# Fitting a helical minibinder to a bacterial phosphatase

A phenylalanine in a surface loop, with aspartates close by, marks the binding site on this TIGR01244 family phosphatase from a Hyphomicrobiaceae bacterium. All structures and outcomes below are predictions, with no experimental affinity data behind them.

Target sequence: MAKISYITPNFAVAPQLGPEDFKELEAKGFRAIISNRPDSENGVALPARQAATMAWRHGLRFRHVPTSMDEVLDDTVVENFAEALAAVDGPVLAYCKSGTRAAILWALVAVRQQPVDCVLEALLGSGYDLAFLRDDLLAQASRGRNGVPLAALDCGGREQVAA

Starting binder, 85 residues: GSEDLTEEELEAKIKAFILNFIEDFYYNVDFKGDLSEEKFEKLYKEHLKRGEEFFKDHPEKKKQFEKIHKELKKLLLKVLERRKQ

Here is the predicted structure of the unmutated complex.
Amino acid sequence: MAKISYITPNFAVAPQLGPEDFKELEAKGFRAIISNRPDSENGVALPARQAATMAWRHGLRFRHVPTSMDEVLDDTVVENFAEALAAVDGPVLAYCKSGTRAAILWALVAVRQQPVDCVLEALLGSGYDLAFLRDDLLAQASRGRNGVPLAALDCGGREQVAA
Amino acid sequence: GSEDLTEEELEAKIKAFILNFIEDFYYNVDFKGDLSEEKFEKLYKEHLKRGEEFFKDHPEKKKQFEKIHKELKKLLLKVLERRKQ
Repeated sequence: MAKISYITPNFAVAPQLGPEDFKELEAKGFRAIISNRPDSENGVALPARQAATMAWRHGLRFRHVPTSMDEVLDDTVVENFAEALAAVDGPVLAYCKSGTRAAILWALVAVRQQPVDCVLEALLGSGYDLAFLRDDLLAQASRGRNGVPLAALDCGGREQVAA
Repeated sequence: GSEDLTEEELEAKIKAFILNFIEDFYYNVDFKGDLSEEKFEKLYKEHLKRGEEFFKDHPEKKKQFEKIHKELKKLLLKVLERRKQ
């Protein structure tokens, strides 16, 4: 089973999934799977069409939001990821090569309605230190609420003063 | 490699190289599960060489990349240490 990193109780990331992982994801209570890994990328063991079939067999919804690392900050892929998140209800697992692109996309969507420091703290609690992207997250946050609703974010009870 | 790029495209490439290093780090830590500090040093140097070659015709961008890449090494080393616990 690939390592699962929970960023919130309802959103987790993982590295590349294999066919055998979908049964365990259903058993863990996930309702939907998002793949951020393009089929054209070197080393793809499970193309999106096959991943969708495996998800369907286990009662899981599937969305393909292919994102290369070169385009992870582009508004188009961020909007597609926001739409994929909004289309599902319940716990979501998103995967790519390592989980990193999925974590970045989640963060870019989350900062539209949550403070940047709260988003970075949630990522850090999951094991992802993405402080390098702070300015990109601030830029995304300054654009306001342009799109689909975000999943709830838990700041661990801390309040954050906006600058 | 980079002689035809605008200033904005060069800045975007610096980010791309840095993000690819971050992804490769988490791939080795979370998918392969065997990243020692020695292997991390090798990974750091491999990505450093790739960026230095790409920016060889742009010395100021090369220096900017090297500075960011070096600072990121410190951050990721802390992540690696926390993952061992």

The binder began with helices 1 and 3 against the target. Each design made one mutation in the running best.

## Design 1: Glu23Phe

The model suggested that Glu23Phe left affinity far lower than before. In helix 1, Glu23 had touched the target's Met69, Lys97 and Thr100 and formed a salt bridge with Arg101. The ring reached target Ile104 but gave up the Lys97 contact and the charge pairing. A bulky, uncharged group probably suited this basic patch poorly.

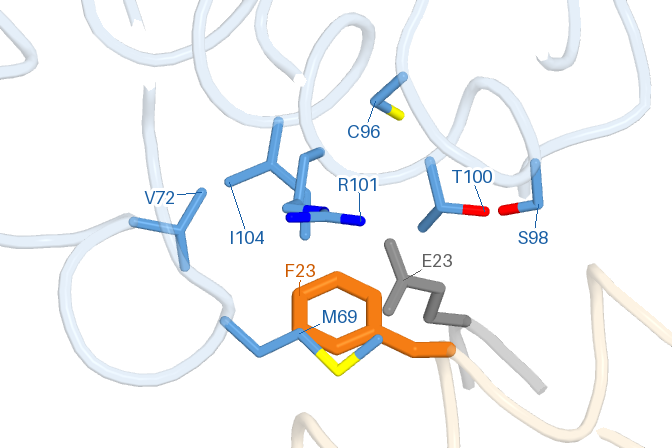
Glu23Phe near target Met69, Thr100, Arg101 and Ile104, with the old side chain gray, the new one orange and target residues blue. These views use one predicted model apiece and draw its polar contacts as dashes; the description keeps to bonds found in a majority of the models.

## Design 2: Leu75Phe

With Leu75Phe, the predicted association improved. In helix 3, leucine had rested against the target's Asp129, while phenylalanine also reached Ala131 and Phe132. The broader ring plausibly covered more of this loop, although contacts along helix 1 changed too. This became the running best.

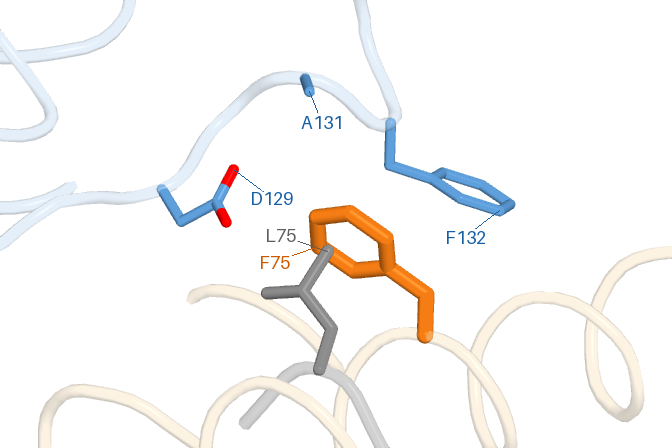
Leu75Phe beside target Asp129, Ala131 and Phe132.

## Design 3: Asn20Tyr

The Asn20Tyr variant's modelled engagement remained steady. Both side chains leaned from helix 1 onto the target's Met69, so the larger ring found no new partner. Asn20 stayed.

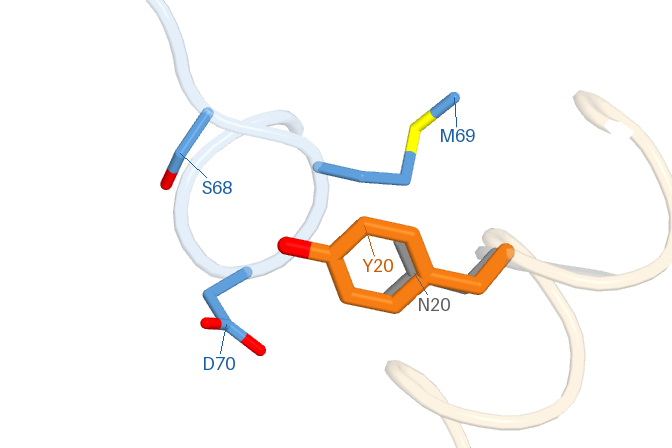
Asn20Tyr beside target Ser68, Met69 and Asp70.

## Design 4: Glu23Arg

Glu23Arg sharply reduced predicted binding relative to the running best. Glutamate had paired with the target's Arg101, but the arginine variant could not be placed reliably, leaving its contacts unknown. A long, positive side chain would likely be repelled by target Lys97 and Arg101.

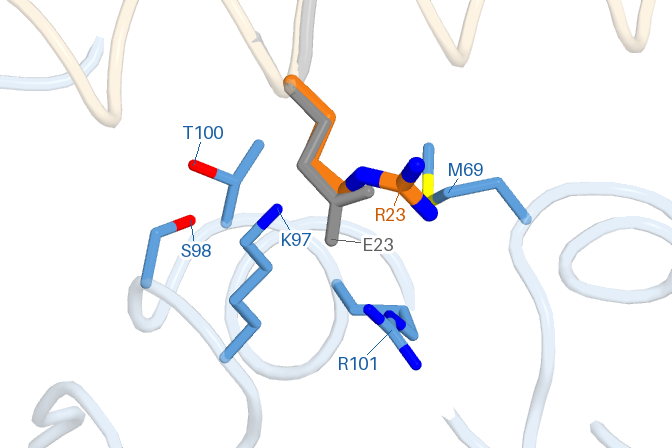
Glu23Arg laid onto the earlier design's pose, near target Met69, Lys97 and Arg101.

## Design 5: Arg82Asn

Arg82Asn was a neutral change for computed binding. Late in helix 3, arginine had formed a salt bridge with the target's Asp129, whereas asparagine made no lasting contact. The bridge apparently contributed little, as is common for charge pairs exposed to water. Arg82 was retained.

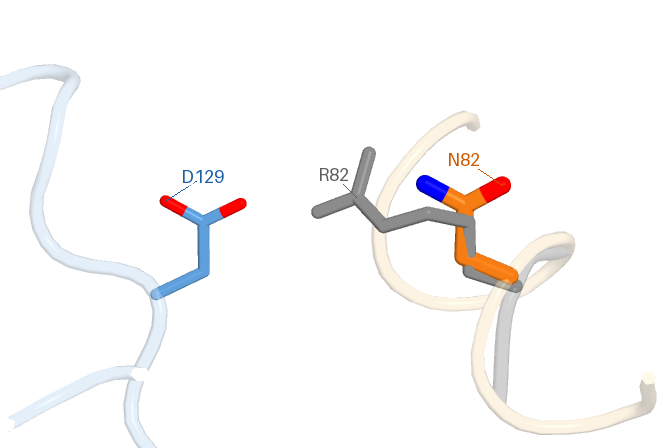
Arg82Asn near target Asp129.

## Design 6: Leu72Tyr

In predicted binding, the Leu72Tyr variant was essentially unchanged. Leucine in helix 3 had touched the target's Phe132. Tyrosine kept that contact, reached Asp129 and hydrogen-bonded to its backbone, while helix 1 traded some partners for others. A new hydrogen bond often just replaces one to water, which may explain the lack of gain. Leu72 stayed.

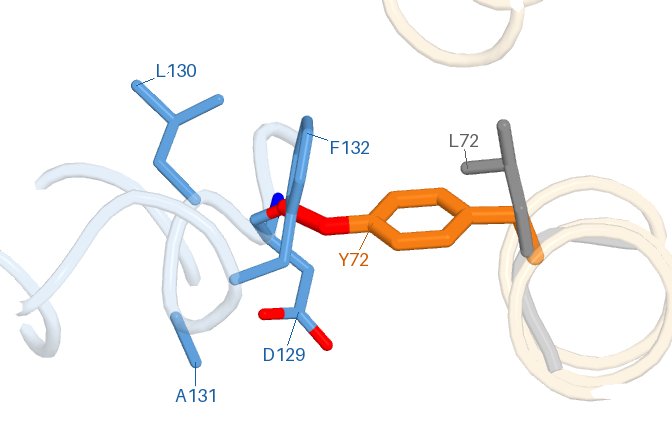
Leu72Tyr beside target Asp129 and Phe132, with the old binder laid onto the new pose.

## Design 7: Asn20Leu

The model suggested that Asn20Leu left affinity about where it was. Like asparagine and tyrosine, leucine touched only the target's Met69. Polar, aromatic and aliphatic side chains thus seemed interchangeable here, and Asn20 remained.

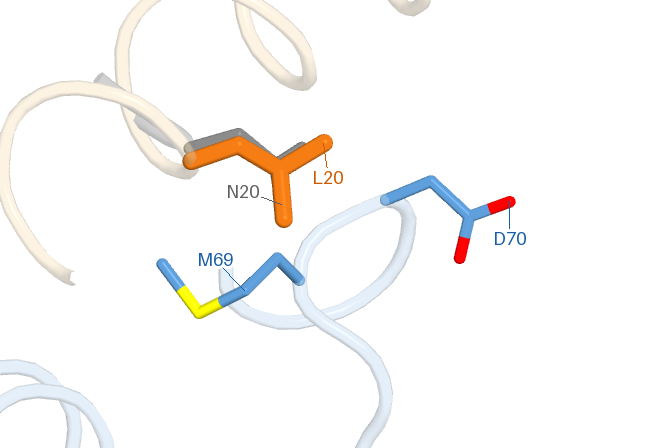
Asn20Leu beside target Met69 and Asp70.

## Design 8: Glu23Asp

With Glu23Asp, the modelled association strengthened. Shorter by one methylene, aspartate kept the contact with the target's Met69 but exchanged the Arg101 salt bridge for a hydrogen bond to Ser98. The binder shifted, bringing its Lys15 against target Phe132 and Leu133, and its Leu19 against target Ile104.

The shorter acid may have let helix 1 settle better while keeping a negative charge near the basic patch. That particular salt bridge was evidently dispensable. The new running best carried Glu23Asp + Leu75Phe.

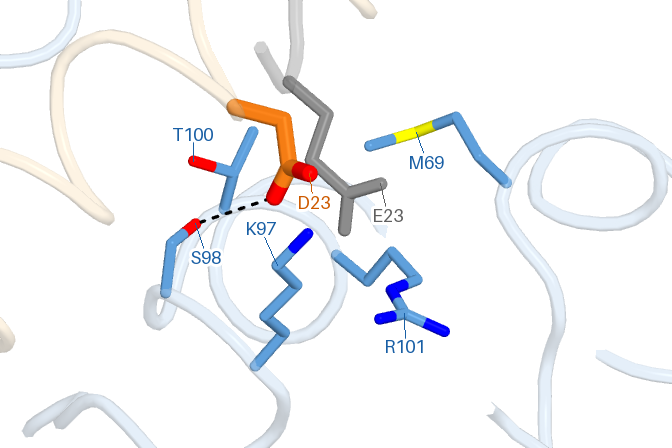
Glu23Asp among target Met69, Lys97, Ser98, Thr100 and Arg101.

## Design 9: Asp23Gln

The Asp23Gln variant's predicted engagement faded. Glutamine hydrogen-bonded to the target's Arg101 instead of Ser98, and the binder shifted again, undoing the contacts its Lys15 and Leu19 had just gained. Glutamine has the length of glutamate without the charge, so the result supported a preference for a short acid. Asp23 stayed.

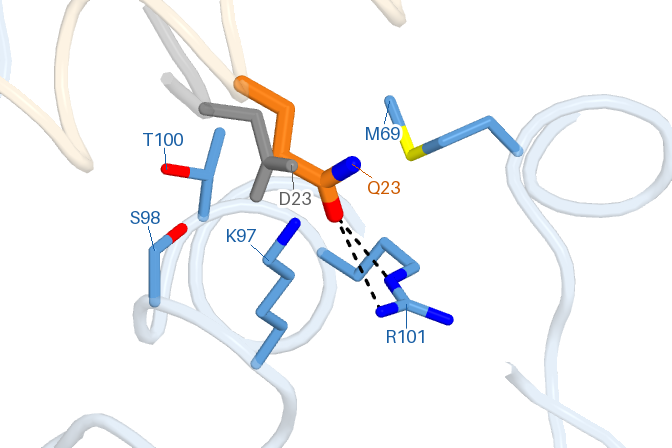
Asp23Gln near target Met69, Ser98, Thr100 and Arg101.

## Design 10: Arg83Gln

Arg83Gln weakened computed binding greatly. Near the end of helix 3, arginine had lain against the target's Lys3, despite their like charges, and hydrogen-bonded to Ser5 in a strand. Glutamine only grazed target Gly127. Binder Phe31 also lost contact with target Gln16, as did binder Val79 with target Gly127. Arginine's reach and hydrogen bond seemingly outweighed any repulsion, and it was kept.

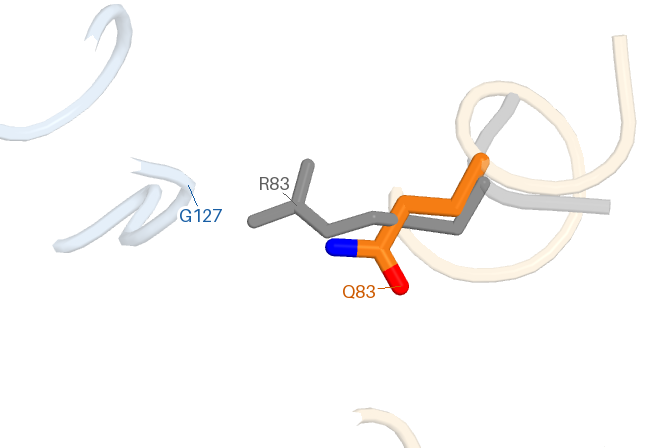
Arg83Gln near target Gly127, with the old binder laid onto the new pose.

## Design 11: Asp30Trp

Asp30Trp was a large setback for predicted binding. Both side chains, in helix 1, touched the target's Lys3 and Pro15. With tryptophan, however, binder Ile22, Val79 and Arg83 lost their respective contacts with target Thr100, Gly127 and Lys3. The bulky indole may have wedged the surfaces apart, and it also removed a negative charge beside the target's lysine. Asp30 stayed.

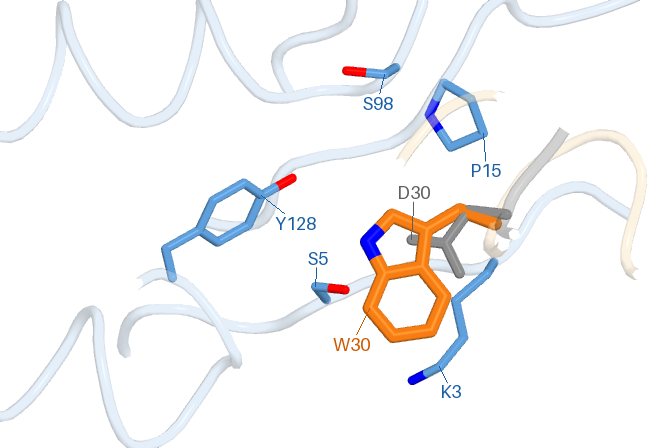
Asp30Trp near target Lys3, Ser5, Pro15 and Tyr128.

## Design 12: Arg82Ile

The Arg82Ile variant was about level with the running best in modelled binding. By now arginine merely brushed the target's Gly125 and Gly127, and isoleucine found no stable partner. As with asparagine, the result suggested a peripheral position, unlike its neighbour at 83. The mutation was not carried forward.

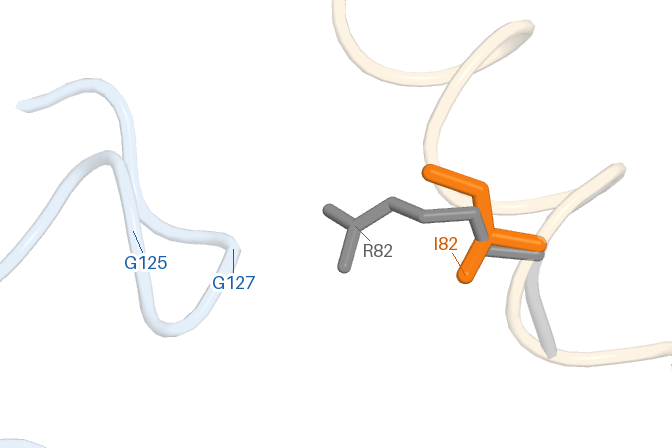
Arg82Ile near target Gly125 and Gly127.

## Design 13: Leu19Tyr

The model suggested that Leu19Tyr lowered affinity. From helix 1, leucine had nestled among the target's Met69, Ile104 and Phe132. Tyrosine added Val72, Leu73, Leu133 and a hydrogen bond to Asp136, but lost Phe132. Binder Lys15 also came away from target Phe132 and Leu133. Despite touching more residues, the long, polar-tipped ring probably disturbed the fit in this hydrophobic patch. Leu19 stayed.

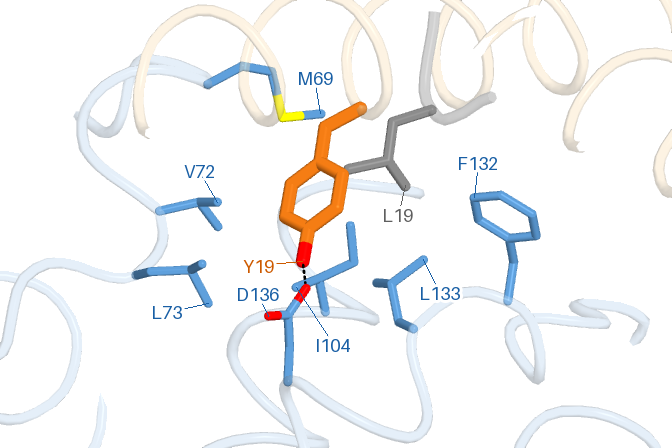
Leu19Tyr among target Met69, Leu73, Ile104, Phe132 and Asp136.

## Design 14: Leu19Ile

With Leu19Ile, the predicted association improved. Isoleucine met the same target residues as leucine: Met69, Ile104 and Phe132. Nearby, binder Lys15 gained target Leu73, and binder Ile22 gained target Tyr128. Branching closer to the backbone may have seated the helix more snugly without adding volume, though the contacts alone did not establish this. The running best became Leu19Ile + Glu23Asp + Leu75Phe.

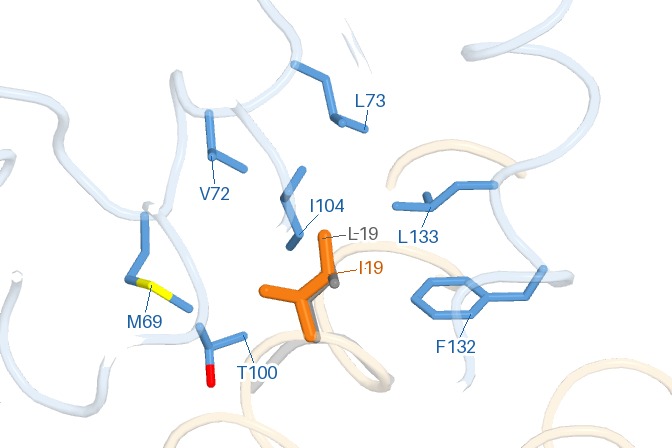
Leu19Ile among target Met69, Leu73, Ile104 and Phe132.

## Design 15: Glu71Lys

The Glu71Lys variant's computed engagement held steady. Glutamate in helix 3 had no consistent target partner, and lysine only skimmed the target's Asp129. The opposite charges probably met too loosely to matter, and Glu71 was kept.

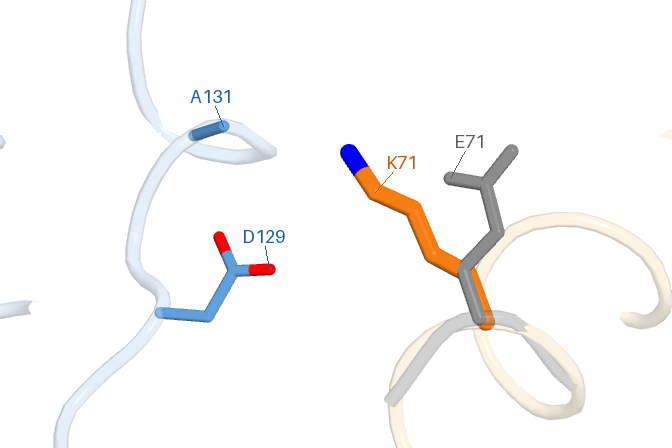
Glu71Lys near target Asp129 and Ala131.

## Design 16: Leu72Thr

Leu72Thr left predicted binding comparable to the running best. Leucine had been touching the target's Asp129, a contact the smaller threonine did not maintain. Since neither enlarging nor shrinking this side chain mattered, it appeared to contribute little. Leu72 remained.

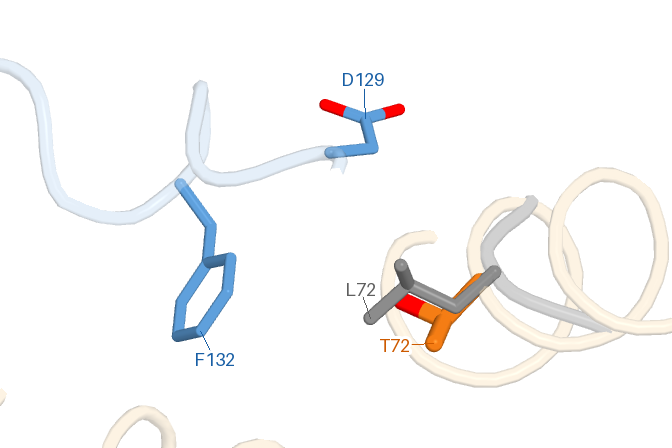
Leu72Thr near target Asp129 and Phe132.

## The final binder

The best design overall was design 14, carrying Leu19Ile + Glu23Asp + Leu75Phe. It was predicted to bind far better than the starting binder, with a confidently modelled interface.

Final sequence: GSEDLTEEELEAKIKAFIINFIDDFYYNVDFKGDLSEEKFEKLYKEHLKRGEEFFKDHPEKKKQFEKIHKELKKFLLKVLERRKQ

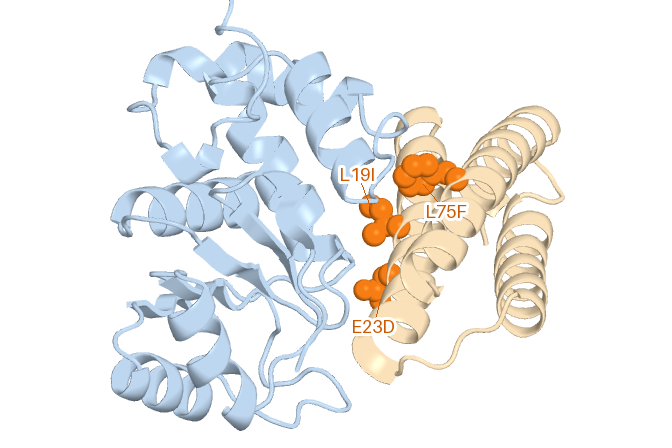
The final complex, with the target pale blue, the binder pale orange and the side chains changed by Leu19Ile + Glu23Asp + Leu75Phe as orange spheres.

## What this target wants

The predictions favor a compact hydrophobic residue at binder position 19, with isoleucine the best of those tried against target Met69, Ile104 and Phe132. They favor a short acid at 23, hydrogen-bonding to target Ser98. At 75 they favor an aromatic ring, which in the final model lay against target Leu124, Gly127, Tyr128 and Asp129. Near target Lys3, they favor keeping the small, acidic Asp30 and the long Arg83, which reached target Ser5.

Other binder residues supported the modelled interface but were never varied. Ile18, Ile22 and Ile68 gathered around target Phe132, and Lys15 formed salt bridges with target Asp135 and Asp136. Tyr26, Tyr27 and Phe31 met target Tyr128, Lys97 and Pro15, respectively.

Binder positions 20, 71, 72 and 82 tolerated the mutations tried but gained nothing. The predictions argue against large rings at 19, 23 and 30, a positive charge or neutral amide at 23, and shortening Arg83 to glutamine.